The target is a CN hydrolase domain-containing protein from Pichiaceae.

Target sequence: MQKKMKLRIAAVQLNSILGNVEENMSKALKMLEQAFPSSKPKPDLVVLPELALTGYNFKSPAHIHPFLEKAGNGKSYQFGKMISERWGCLTLLGYPEKYDKANEEIIYNSAMLIDAKGKLIHNYRKTHLYETDKIWGCKESPDGFQAFDVPFNGEKIRTTIGICMDLNPYEFTAPFEKYEFSRFASDNKCQLILIPTAWMNSNWKENWTLEQANEFHKIYQNTKLEPEINDEHNHVKDHSILIPQVSIKLAKDYRLEEVDGSTGRYWIMRLNPLYSETHDFKQVVVVCNRSGMEDKLMYGGTSTMYTFFGGPMERTPQGLSIDFNVEGSLGQGTEGVLVREVEI

Starting minibinder sequence: MTRRKLLFEILANYMGDPNDRFLVEIFVDEDGNLVAVMRITDDDDEDDVDLILITIDPDGEVTVREITEEEYQEALEDFEEFIRKGRKGPD

Predicted complex (target, then binder):
Amino acid sequence: MQKKMKLRIAAVQLNSILGNVEENMSKALKMLEQAFPSSKPKPDLVVLPELALTGYNFKSPAHIHPFLEKAGNGKSYQFGKMISERWGCLTLLGYPEKYDKANEEIIYNSAMLIDAKGKLIHNYRKTHLYETDKIWGCKESPDGFQAFDVPFNGEKIRTTIGICMDLNPYEFTAPFEKYEFSRFASDNKCQLILIPTAWMNSNWKENWTLEQANEFHKIYQNTKLEPEINDEHNHVKDHSILIPQVSIKLAKDYRLEEVDGSTGRYWIMRLNPLYSETHDFKQVVVVCNRSGMEDKLMYGGTSTMYTFFGGPMERTPQGLSIDFNVEGSLGQGTEGVLVREVEI
Amino acid sequence: MTRRKLLFEILANYMGDPNDRFLVEIFVDEDGNLVAVMRITDDDDEDDVDLILITIDPDGEVTVREITEEEYQEALEDFEEFIRKGRKGPD
């Protein structure tokens, strides 16, 4: 049974500084205050990236250990609770979880969903691990992908969470066309699909030398950008005039304010079941990525929301009608907030 | 690689622009070509419309061209006929 309602969703794109939790919280809070002054409608949902407050590129279990949090107990939870209570919204926040089972401490890459009263209502654990997750000792979710109902204004919205690599083929070796996560979301009739990420920029190369990475580090260090507040109601779409044109040998057309088009196209390809099959309900996808660099890693930003409208049930299996909207996107190298009102 | 997989890879090249809406009808025409007719509308300017026809023949040869509104409507008529025939198959 499908319910129609409007949701005001914010995706926070953050250039998290590894280990600088207090600074990262301060930046995210300032951007949310800019996006939601008392004169504007409040959000229904705020989404932050994978490991939003800690950064992602930890080098060992010992390195990440001081930042681990038990679910519902820690700086990430307190920050998400504060956001939820301050704006009367739900908050999704990625964080590094420690879980004690018998005599064993287990590390998960998790996302917490906090309701408007500050209660932790869902804790999802990353199912498909990326190499960096394994380096700091992360384990795969014992539960796999999950579909669950989330209350919004007295209505329940079928929801799923996927963290970054969850959208990719398992181990990069499973067949591409299995579409494990998005197939799960489609088969379970999820109306709201939330994807916090630390997704690499399409210009990034695993075999970069430090010198090659330093050219991009200089761009981020020497460019002082105002937060990109991209809200359909205030028409803040032409933010690129304040960003200098930069031409460097590795990325001659790299502009911080422009989307990473190759990454966006890849996300659409991985979401195939949502638009290649007939549905009688709408699906909203929020991809909330981080930006910036950590050591040799460069992230892709490009946080994006999509609405897939589904097709008529009368159409035959041989014919396909695709109808979807790219609701908006942030730049590949910016910090900011994407705000859209979507119908679910 | 099947023609359907190739088609979706081609479609993805057009589908990434922020604030665009995409309507795509996909069918097989009388000659066995896999056809996609696409309407791209800019949310900020509803008169800014791109109309694209993609054809992949049975040998896998790809044609991509911009089409007129009249050609778009003709392609939609072909799609609707394809759907109608599918409902009235051997059974």
């Amino acid at each position: 049974m499908q319910k129609k309602m409007k949701l005001r969703i914010a995706a926070v794109q953050l250039n998290s500084i590894l280990g600088n939790v207090e600074e990262n919280m301060s930046k995210a809070l300032k951007m949310l205050e800019q996006a939601f002054p008392s004169s504007k409608p409040k959000p229904d949902l705020v989404v932050l990236p994978e490991l939003a407050l800690t950064g992602y590129n930890f080098k060992s279990p010992a390195h990440i250990h001081p930042f681990l949090e038990k679910a519902g107990n820690g700086k990430s939870y307190q920050f998400g609770k504060m956001i939820s209570e301050r704006w009367g919204c739900l908050t999704l926040l990625g964080y590094p979880e420690k879980y004690d089972k018998a005599n064993e401490e287990i590390i998960y890459n998790s996302a917490m969903l906090i309701d408007a009263k500050g209660k932790l209502i869902h804790n999802y654990r990353k199912t498909h691990l990326y190499e960096t997750d394994k380096i700091w000792g992360c384990k795969e979710s014992p539960d796999g992908f999950q579909a669950f109902d989330v209350p919004f204004n007295g209505e329940k919205i079928r929801t799923t969470i996927g963290i970054c690599m969850d959208l990719n083929p398992y181990e990069f070796t499973a067949p591409f066309e299995k579409y494990e996560f998005s197939r799960f979301a489609s088969d379970n009739k999820c109306q709201l699909i939330l994807i916090p990420t630390a997704w690499m920029n399409s210009n990034w190369k695993e075999n970069w030398t430090l010198e090659q990475a330093n050219e991009f580090h200089k761009i981020y260090q020497n460019t002082k950008l105002e937060p990109e507040i991209n809200d359909e109601h205030n028409h803040v779409k032409d933010h690129s005039i304040l960003i200098p044109q930069v031409s460097i040998k590795l990325a001659k057309d790299y502009r911080l304010e422009e989307v990473d088009g190759s990454t966006g196209r890849y996300w659409i390809m991985r979401l195939n079941p949502l638009y290649s099959e007939t549905h009688d309900f709408k699906q909203v996808v929020v991809v909330c990525n981080r930006s910036g660099m950590e050591d040799k890693l460069m992230y892709g930003g490009t946080s994006t929301m999509y609405t897939f409208f589904g097709g008529p049930m009368e159409r035959t299996p041989q014919g396909l009608s695709i109808d979807f909207n790219v609701e908006g996107s942030l730049g590949q190298g910016t910090e900011g907030v994407l705000v859209r009102e979507v119908e679910i | 690689m099947t023609r359907r997989k190739l088609l979706f890879e081609i479609l993805a090249n057009y589908m990434g622009d922020p604030n665009d809406r995409f309507l795509v009808e996909i069918f097989v025409d009388e000659d066995g070509n896999l056809v996609a007719v696409m309407r791209i509308t800019d949310d900020d300017d509803e008169d800014d419309v791109d109309l694209i026809l993609i054809t992949i023949d049975p040998d896998g040869e790809v044609t991509v061209r911009e089409i007129t509104e009249e050609e778009y409507q003709e392609a939609l008529e072909d799609f609707e006929e394809f759907i109608r025939k599918g409902r009235k198959g051997p059974d």

All structures and binding outcomes here are computed predictions, not measurements.

The first trial, N19R, alters Asn19 in the binder's first strand, whose contacts are unknown because the starting design cannot be placed reliably on the target. Is the result a worse binder? Yes, it is predicted to bind worse. Its placement is also uncertain, so no contact explains the drop. The starting design remains the parent sequence, the best so far and the basis for the next replacement.

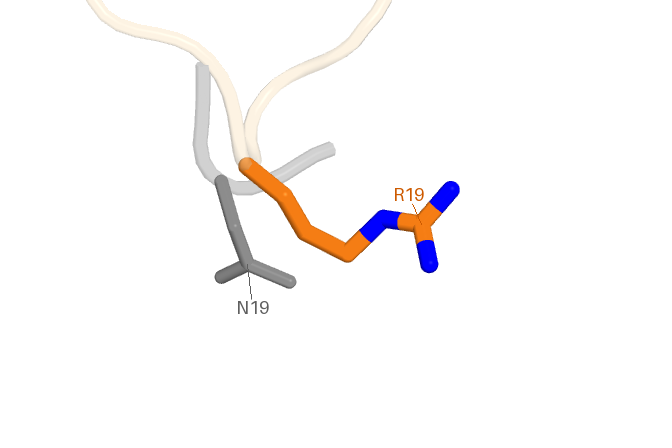
N19R, with the old side chain gray and the new one orange; target residues, blue in close-ups, are too distant to appear here. Here and below, any dashes link polar atoms that lie close in one sampled model; the text follows the consensus of the predictions, so the two can differ.

Arg21, on the same binder strand, likewise has no dependable contacts. Would you expect R21M to loosen the binder's hold? Yes, the predicted hold loosens. Methionine removes a positive charge, but without a credible complex we cannot say why that matters.

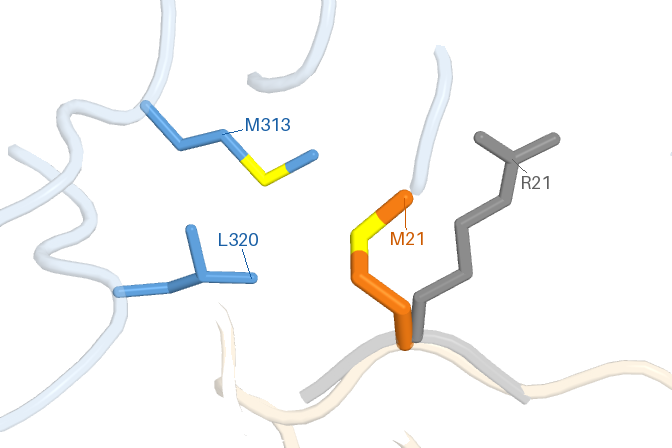
R21M, with the old binder overlaid on the new pose near target Met313 and Leu320.

Gly89 lies in a loop near the binder's C-terminus, again with no partner we can assign. How would G89L change engagement with the target? It greatly strengthens predicted engagement. The binder now takes a definite position, with Leu89 against target Leu320. Leucine supplies a nonpolar side chain where glycine has none, and burying it probably helps anchor the complex. This variant becomes the parent sequence.

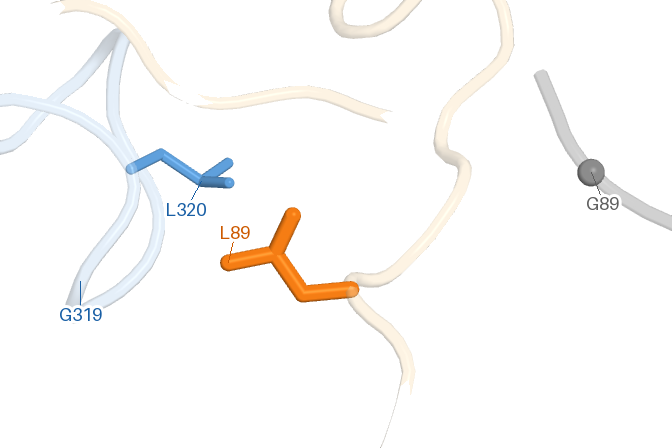
G89L, with the old binder overlaid on the new pose near target Gly319 and Leu320.

In this parent sequence, binder Arg21 rests on target Phe309, forms a salt bridge with Asp323 and hydrogen-bonds through its backbone to Asn325. Does R21L help, hurt or make no difference? It hurts predicted binding badly. The binder no longer docks reliably. Leucine is hydrophobic but cannot pair with aspartate, so losing the salt bridge is a likely cause.

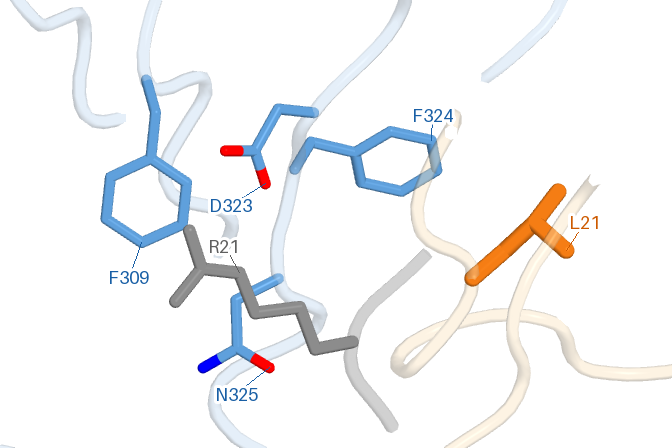
R21L, overlaid on the earlier pose beside target Phe309, Asp323, Phe324 and Asn325.

Next door, binder Phe22 lies against target Phe324, and their backbones share a hydrogen bond. Is the F22N variant a stronger binder? No, it is predicted to be far weaker. No trustworthy arrangement remains. Asparagine can make the same backbone bond, which suggests that the missing ingredient is the large nonpolar ring.

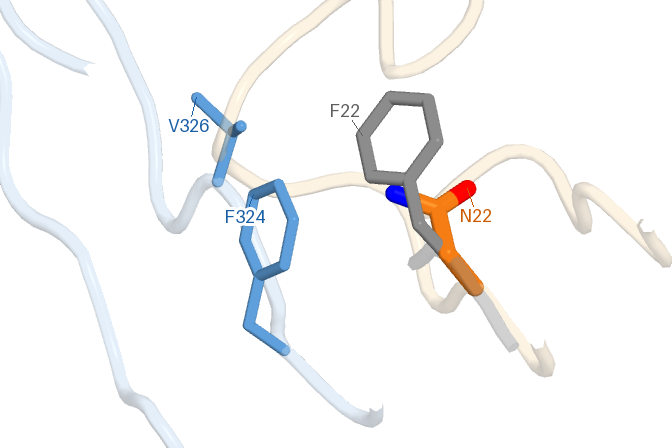
F22N, overlaid on the earlier pose beside target Phe324 and Val326.

Suppose that ring, which meets target Phe324, gives way to a methyl group. Is the binder worse after F22A than the parent sequence? Yes, computed binding is far worse. Its position is again unresolved. Since both a polar replacement and a small nonpolar one fail, this site probably needs hydrophobic bulk, perhaps specifically an aromatic ring.

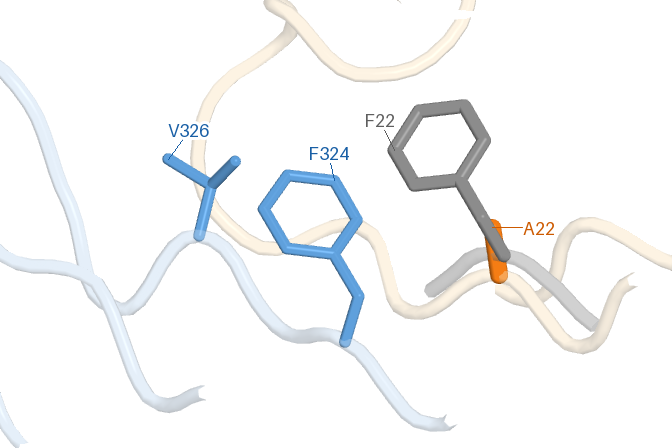
F22A, shown with target Phe324 and Val326.

Arg4, in the binder's first helix, donates a hydrogen bond to the backbone of target Gln318. Should R4T loosen the hold? Yes, the modelled hold loosens. Thr4 finds no lasting contact, presumably because it is too short to reach the target loop.

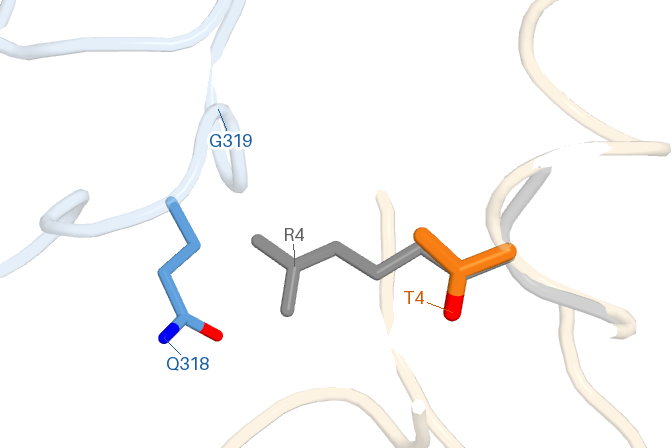
R4T, shown with target Gln318 and Gly319.

Back on the binder's first strand, Leu23 sits against target Asp323. What does L23I do to engagement? It leaves predicted engagement about the same. Ile23 only grazes target Ile322 and Asp323, so close packing here seems to contribute little. The parent sequence keeps leucine.

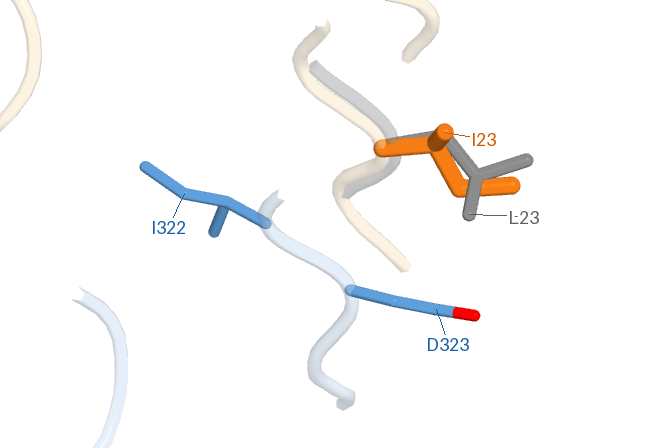
L23I, shown with target Ile322 and Asp323.

Consider binder Arg21 again, with its contacts to target Phe309, Asp323 and Asn325. Is R21H helpful, harmful or neutral? It is very harmful to predicted binding. As with leucine, the complex becomes uncertain. Histidine is shorter than arginine and mostly uncharged at neutral pH, so polarity apparently cannot substitute for reach and charge. Methionine's earlier loss fits this reading, though it comes from a different parent sequence.

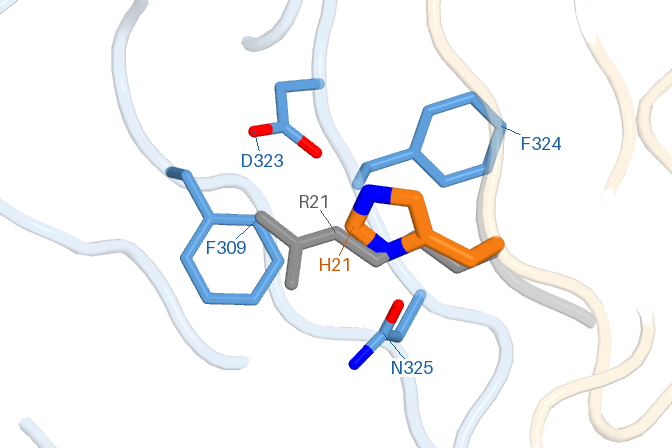
R21H, shown with target Phe309, Asp323, Phe324 and Asn325.

Met15, in a binder loop, nestles among target Ile268, Ile322 and Phe324. Does M15L make a stronger binder? No, the prediction is for a much weaker one. Leu15 keeps only the contact with Ile268. Both residues are hydrophobic, but methionine's longer, unbranched chain probably fits where leucine's fork cannot.

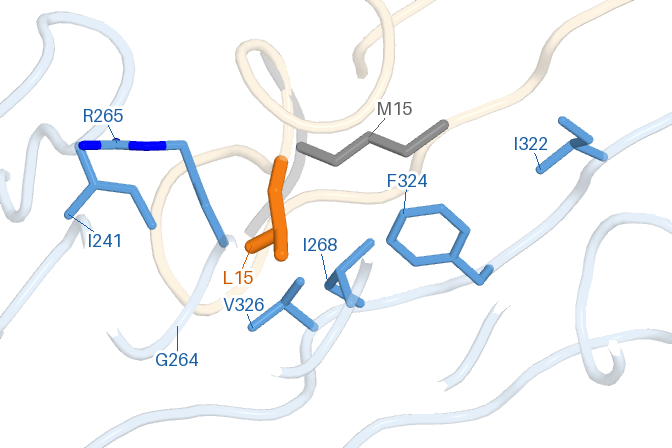
M15L, shown with target residues including Ile268, Ile322 and Phe324.

Asp20, in the binder's first strand, pairs backbone to backbone with target Val326. Is binding worse after D20I? Yes, it is predicted to be worse. The backbone hydrogen bond survives, so the contacts do not explain the loss. A branched, oily side chain may simply suit these surroundings poorly.

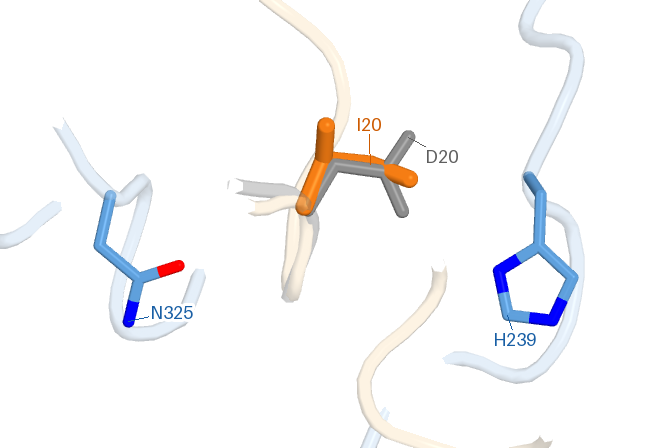
D20I, shown with target His239 and Asn325.

Gly16, in the binder loop before that strand, just brushes target Val326. Would you expect G16H to loosen the hold? No, it tightens the predicted hold. His16 lies against Gly261, Gly264 and Arg265 on a target helix, while binder Glu9, Ala12 and Asn13 also gain contacts with Arg265. The target's glycines probably leave room for the ring, and filling that space may settle the neighbouring binder residues. G16H joins G89L in the parent sequence.

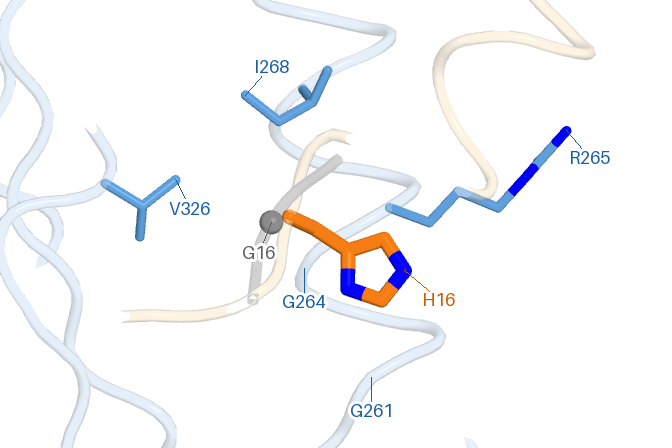
G16H, shown with target Gly261, Gly264, Arg265, Ile268 and Val326.

Binder Asp20 still makes its backbone bond to target Val326. How would D20K change engagement? It strengthens computed engagement. Lys20 keeps that bond, and the backbone of binder Arg21 regains the hydrogen bond to target Asn325 seen in an earlier parent sequence. Isoleucine also removes the negative charge yet fares worse, so lysine's flexibility or positive charge may be what counts, although no salt bridge appears. D20K is carried forward.

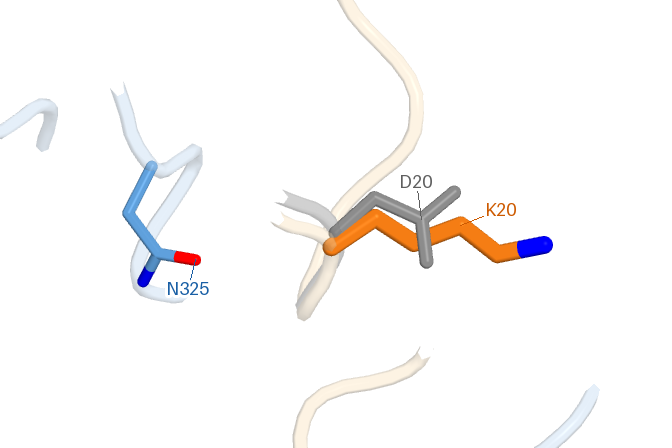
D20K, shown with target Asn325.

Binder Asp17, a loop residue, makes only glancing contact with target Val326. How would you rate D17L: helpful, harmful or neutral? It is about neutral for predicted binding. Leu17 and binder Ile40 now meet target Ile241, binder Glu9 meets target Met269, and binder Lys20 hydrogen-bonds to the backbone of target Asp238. However, binder Arg21 loses its bond to target Asn325, and the changes may offset one another. The parent sequence keeps Asp17.

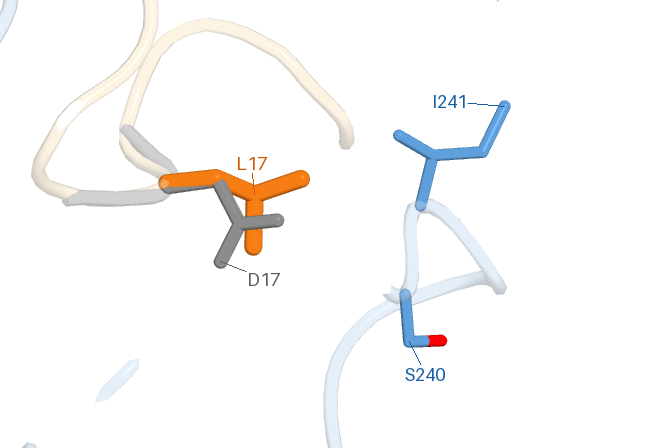
D17L, shown with target Ser240 and Ile241.

The best design in the series combines G89L, G16H and D20K, and is predicted to bind far better than the starting design.

Final sequence: MTRRKLLFEILANYMHDPNKRFLVEIFVDEDGNLVAVMRITDDDDEDDVDLILITIDPDGEVTVREITEEEYQEALEDFEEFIRKGRKLPD

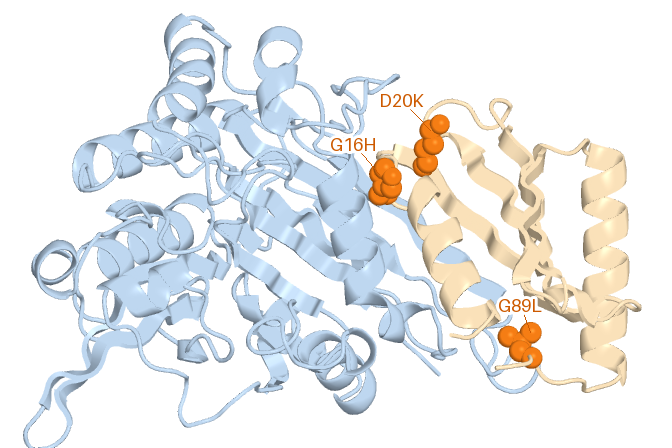
The whole final complex, with the target pale blue, the binder pale orange and the side chains that differ from the start as orange spheres.

So what does this target want from a binder? The predictions favor a strand, here binder residues 19 to 26, whose backbone pairs with target Val326, Phe324, Ile322 and Leu320. Along it, they favor a long, positive arginine at 21 for target Asp323, a bulky phenylalanine at 22 for target Phe324, and lysine at 20, while 23 accepts leucine or isoleucine.

Around that strand, they favor flexible methionine at binder position 15 for the hydrophobic patch at target Ile268, histidine at 16 against the helix glycines, arginine at 4 to reach the backbone of target Gln318, and leucine at 89 to join binder Phe79 and Phe82 around target Leu320. They disfavor uncharged replacements at binder position 21, small or polar ones at 22, leucine at 15, isoleucine at 20, threonine at 4, and glycine at 16 or 89.